The target was a DNA-binding protein from Rhodanobacteraceae, possibly a single domain of a larger chain. Its site combined helical surface with neighbouring loops and presented basic side chains alongside small nonpolar patches.

Target sequence: MVIKAEREMALRRRFGDVLTLSDLAAVLKYPSVGAILKARSRGRLPLTLVQMPPRRGWFATAAAVAELLCVLEDGRRHVDENEQRTPKPTETIDPEKTY

Starting design, a 94-residue minibinder: DYAMAMEHGDLIVFIEVIEDPNDPNKMTINIYLDKKGNTEPDDDPDDILPVAIIDPDGNVTLNKKVVKYLRKKFGVSLEEIILVIIEVIKKVLQ

All structures were computed, and each effect came from comparing predicted complexes, with nothing measured. Every variant was built on the best design so far, called the template, and judged against it.

## Variant 1: D47S

The binder's loop residue Asp47 formed salt bridges with target Lys38 and Arg42, plus a backbone hydrogen bond to Lys38. The predicted binding call for D47S was a loss. Ser47 kept the hydrogen bond but not the salt bridges. New contacts elsewhere, with target Leu21 and Arg56, apparently did not make up for removing a negative charge beside these basic residues.

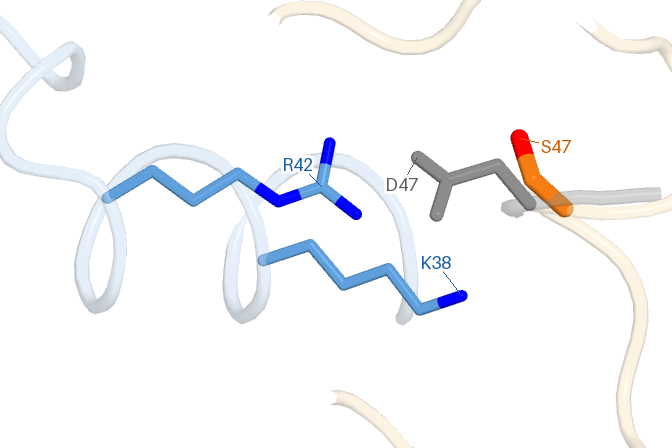
D47S is shown with target Lys38 and Arg42, with the old side chain in gray, the new one in orange and target residues in blue. Only one of the repeated predictions is pictured each time, with dashes for its possible hydrogen bonds; the text follows the consensus of the predictions, so the two can differ.

## Variant 2: E16L

Glu16, in the binder's second strand, rested against target Val33. One would expect the E16L variant to bind more weakly than the template. Leu16 still met Val33, while binder Phe14 lost contact with target Lys38 and binder Asp1 gained a hydrogen bond to target Ser22. Despite its nonpolar neighbour, position 16 may have been better served by a polar side chain.

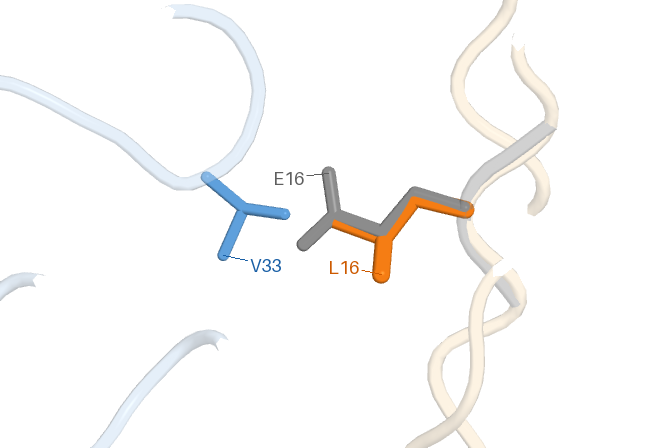
E16L is shown with target Val33, the old binder overlaid on the new pose.

## Variant 3: D1S and I48F

The binder's Asp1 had no consistent target contact, and its loop residue Ile48 lay against target Pro31 and Ala35. The computed verdict on D1S with I48F was improved binding, and this variant became the template. Ser1 only grazed target Thr20 and Ser22. Phe48 retained the nonpolar contacts and added a backbone hydrogen bond to target Ser32. An aromatic ring plausibly suited the proline and alanine surface, but neither replacement was tested alone.

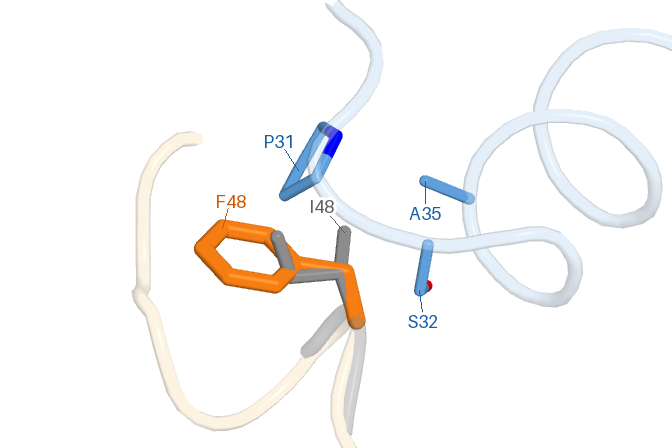
I48F is shown with target Pro31, Ser32 and Ala35, the old binder overlaid on the new pose.

## Variant 4: E16N

Binder Glu16, still in contact with target Val33, was shortened to a neutral amide. The modelled call for E16N was a gain, and it was carried into the template. Asn16 also touched Val33, and the main differences appeared in the binder's first strand. Ala3 moved from target Leu37 to Leu21 and made a main-chain hydrogen bond with target Trp58, while Met4 reached target Arg56. A compact polar residue may have let this strand settle better than either glutamate or leucine did.

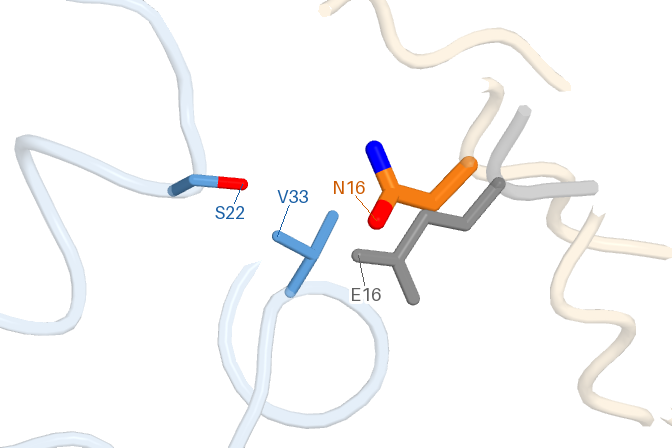
E16N is shown with target Ser22 and Val33.

## Variant 5: N16E and F48N

Binder Asn16 touched target Val33, while Phe48 covered target Pro31 and Ala35 and bonded through the backbone to Ser32. With N16E and F48N, the binder was expected to hold the target less tightly than the template did. Both new residues kept the same partners, but the first-strand contacts gained in variant 4 disappeared. Restoring glutamate could have explained the loss, so any cost of removing the ring remained unresolved.

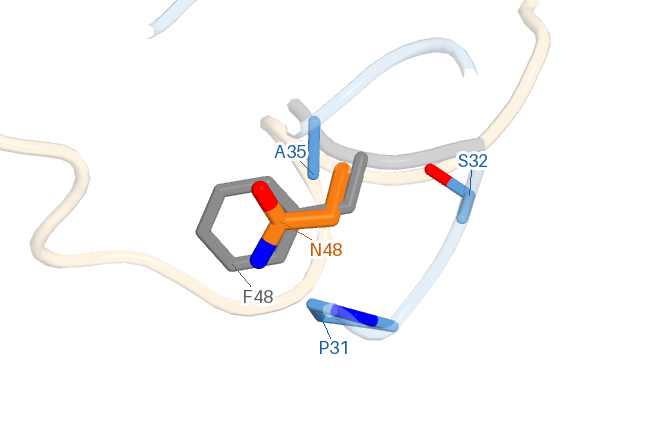
F48N is shown with target Pro31, Ser32 and Ala35.

## Variant 6: Y2K and K91R

Tyr2, in the binder's first strand, lay against target Arg56 and hydrogen-bonded to it. Lys91, in its second helix, made a backbone hydrogen bond to the same arginine. The predicted verdict on Y2K with K91R was greatly reduced binding. Lys2 scarcely reached Arg56, Arg91 had no stable contact, and binder Val92 also lost its backbone bond to Arg56. Exchanging an aromatic partner for a like charge probably disfavored this site, although the replacements were not separated.

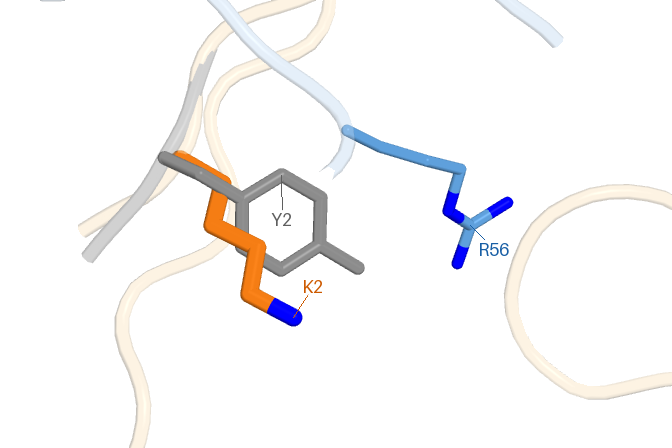
Y2K is shown with target Arg56, the old binder overlaid on the new pose.

## Variant 7: N38W and P41D

In a binder loop, Asn38 brushed target Ser41 and Arg42, and Pro41 sat against target Arg44. The computed binding call for N38W with P41D was essentially no change, and the template was kept. Trp38 and Asp41 each made only marginal contact with Arg42, and binder Lys73 came close to that like-charged residue. These loop positions seemed peripheral, though opposing effects could have cancelled.

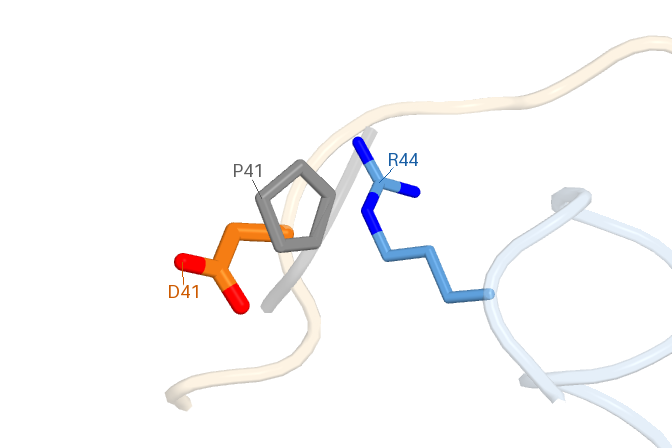
P41D is shown with target Arg44.

## Variant 8: N16E and T28I

Binder Asn16 contacted target Val33, whereas Thr28, in the third strand, had no regular target partner. One would expect the variant with N16E and T28I to bind more weakly than the template. Ile28 stayed clear of the target, and Glu16 still touched Val33. As in variant 5, the first strand lost its contacts with target Leu21 and Trp58, and Met4 left Arg56, pointing to glutamate as the likely cause.

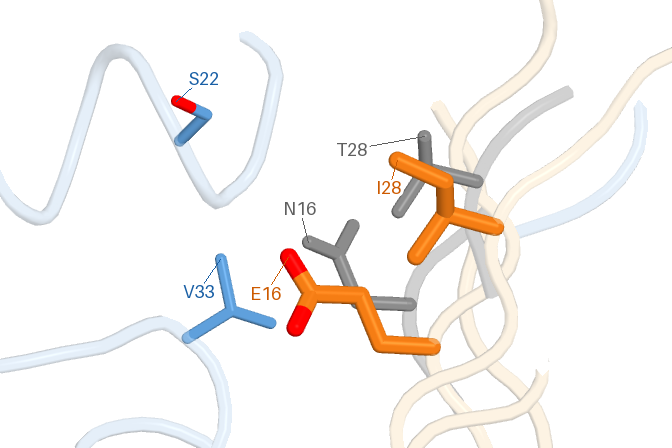
N16E and T28I are shown with target Ser22 and Val33.

## Variant 9: A3N and K91E

Binder Ala3 touched target Leu21 and shared a main-chain hydrogen bond with Trp58, while binder Lys91 bonded through the backbone to target Arg56. The modelled verdict on A3N with K91E was roughly unchanged binding, so neither was retained. Asn3 contacted target Leu21, Gly57 and Trp58, hydrogen-bonding to the backbone of Gly57 and Trp58. Glu91 formed a salt bridge with Arg56, but binder Tyr2 and Val92 lost their hydrogen bonds to it. Gains and losses appeared to balance.

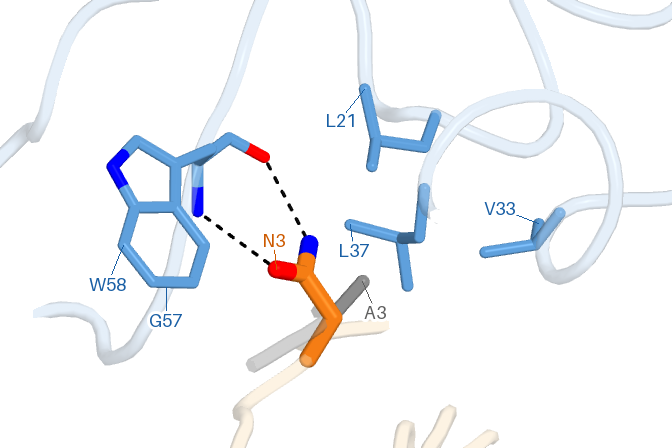
A3N is shown with target Leu21, Val33, Leu37, Gly57 and Trp58.

## Variant 10: V92A

Val92, near the end of the binder's second helix, made a backbone hydrogen bond to target Arg56. The predicted call for V92A was a loss of binding strength. Ala92 had no lasting contact, and the bond from neighbouring Lys91 to Arg56 vanished too. Because alanine has the same backbone groups, the valine side chain probably acted indirectly, holding the helix end in position.

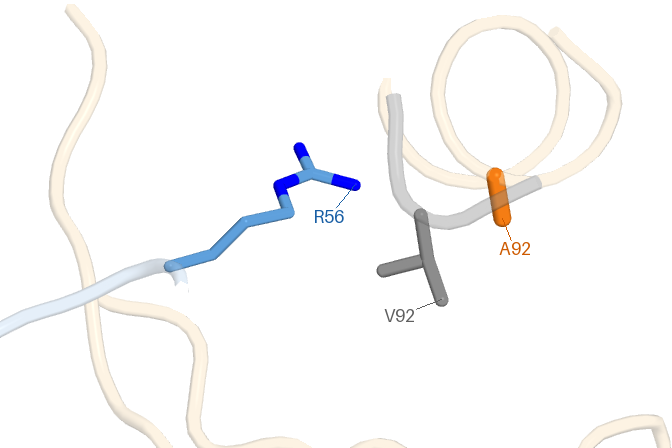
V92A is shown with target Arg56.

## Variant 11: Y2F and V92A

Binder Tyr2 and Val92 both hydrogen-bonded to target Arg56, which also lay against the tyrosine. Combining Y2F and V92A was expected to give far weaker binding than the template. Phe2 stayed against Arg56 without a hydrogen bond, and binder Met4, Lys91 and Ala92 all lost their hold on it. The drop exceeded that for V92A alone, suggesting that the tyrosine hydroxyl mattered, at least once the helix contacts were gone.

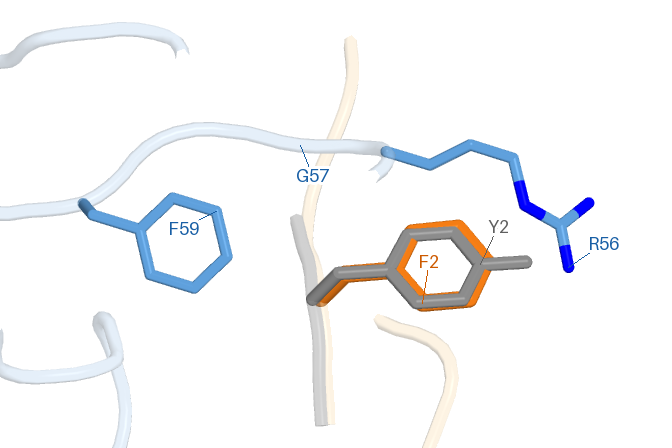
Y2F is shown with target Arg56, Gly57 and Phe59.

## Variant 12: T39P

The binder's loop residue Thr39 made a backbone hydrogen bond to target Arg44. The computed verdict on T39P was reduced binding. Pro39 only skimmed Arg44, and no other contacts changed. Proline restricts backbone geometry and lacks an amide hydrogen, either of which could have prevented the bond.

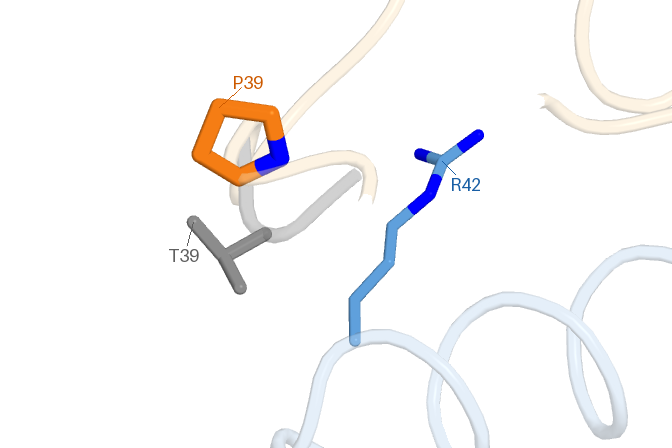
T39P is shown with target Arg42.

## Variant 13: A5E and Y32W

Ala5, in the binder's first strand, had no persistent target contact, and Tyr32, in its third strand, lay over target Ser32 and Gly34. The modelled binding call for A5E with Y32W was a gain, making this variant the template. Glu5 formed a salt bridge with target Arg40. Trp32 kept the tyrosine's partners and extended to target Val33 and the C-terminal Tyr99. Binder Asn16 and Asn30 also met Tyr99, with Asn16 hydrogen-bonding to its backbone. The added charge pair and the broader ring were both plausible contributors, and their shares were unknown.

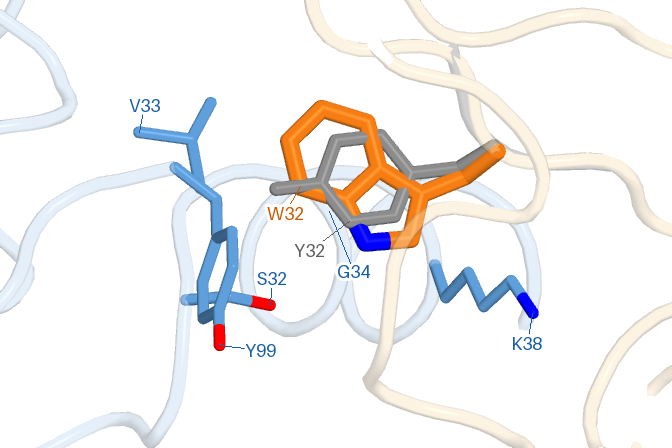
Y32W is shown with target Ser32, Val33, Gly34, Lys38 and Tyr99, the old binder overlaid on the new pose.

## Variant 14: S1G and A3T

In this template, binder Ser1 hydrogen-bonded to target Ser22, and Ala3 touched target Leu21 and paired with the Trp58 backbone. One would expect S1G with A3T to loosen binding relative to the template. Gly1 made no steady contact, and Thr3 lay against target Leu37 instead of Leu21 and Trp58. Binder Met4 left target Arg56, and contact with target Tyr99 thinned. The missing serine hydroxyl, the branched threonine or both may have unseated the first strand.

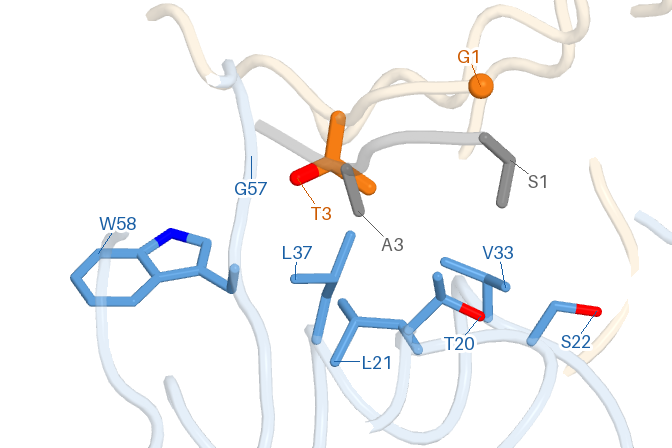
A3T and S1G are shown with target Thr20, Leu21, Ser22, Val33, Leu37, Gly57 and Trp58.

## Variant 15: F14M and E40W

Phe14, in the binder's second strand, covered target Leu37, Lys38 and Ser41, while its loop residue Glu40 only lightly touched target Arg42 and Arg44. The predicted verdict on F14M with E40W was about the same binding, and the template stood. Met14 kept Leu37 and Lys38, and Trp40 remained marginal. Binder Asn16 and Asn30 lost target Tyr99, while Glu5 gained contact with target Leu37 and Asp34 with target Lys38. Methionine apparently supplied enough nonpolar surface in this combination.

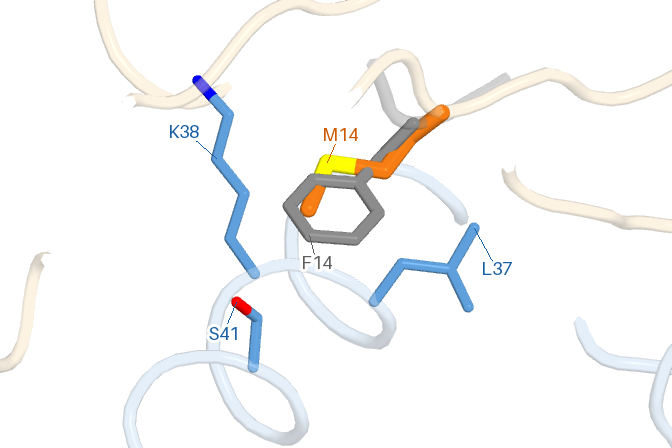
F14M is shown with target Leu37, Lys38 and Ser41.

## Variant 16: D34F and F48Y

Asp34, in the binder's third strand, formed a salt bridge with target Arg42. Binder Phe48 lay on target Pro31 and Ala35, with a backbone bond to Ser32. The computed binding call for D34F with F48Y was a large loss. Phe34 leaned on target Lys38, and Tyr48 kept only Pro31. Backbone bonds from binder Leu33 to target Lys38 and from Thr39 to target Arg44 disappeared, although binder Asn38 and Glu40 formed new ones to Arg42. Losing the charge, adding the hydroxyl or both probably displaced this region.

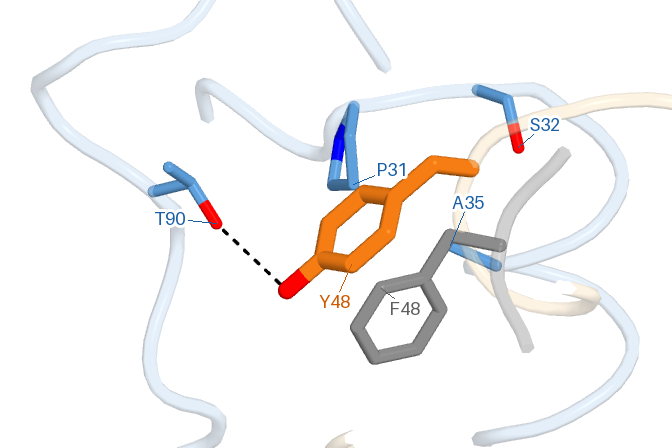
F48Y is shown with target Pro31, Ser32, Ala35 and Thr90.

## Final design and target preferences

The best design was variant 13, carrying D1S, A5E, E16N, Y32W and I48F. It was predicted to bind far better than the starting design, with a confidently modelled interface.

Final sequence: SYAMEMEHGDLIVFINVIEDPNDPNKMTINIWLDKKGNTEPDDDPDDFLPVAIIDPDGNVTLNKKVVKYLRKKFGVSLEEIILVIIEVIKKVLQ

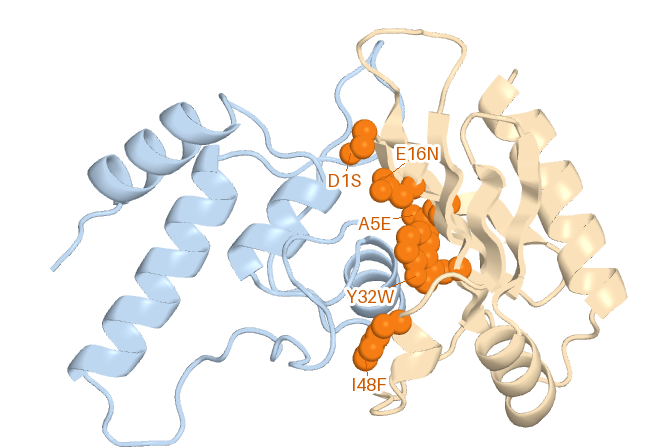
The final complex is shown with the target in pale blue, the binder in pale orange and side chains differing from the start as orange spheres.

The predictions favored acidic binder residues facing the target's basic helical surface: Asp47 at Lys38 and Arg42, Asp34 at Arg42, and Glu5 at Arg40. They also favored broad nonpolar side chains on the adjoining patches, with binder Trp32 spanning target Ser32 to Gly34 and Tyr99, Phe48 on target Pro31 and Ala35, and phenylalanine or methionine at position 14 over target Leu37. Of these, only Asp47 was tested alone. Binder position 16 did best with a compact, neutral asparagine. Target Arg56 was best held by binder Tyr2, Met4 and a helix end supported by Val92, with Ser1 and Ala3 seating the first strand nearby.

The predictions argued against removing the charge at binder position 47, placing leucine or glutamate at 16, introducing proline at 39 and shrinking Val92. On evidence from paired replacements, they also discouraged lysine or phenylalanine at 2, glycine at 1 with threonine at 3, and phenylalanine at 34 with tyrosine at 48. Tryptophan at the peripheral loop positions 38 and 40 brought no predicted benefit in the combinations tried.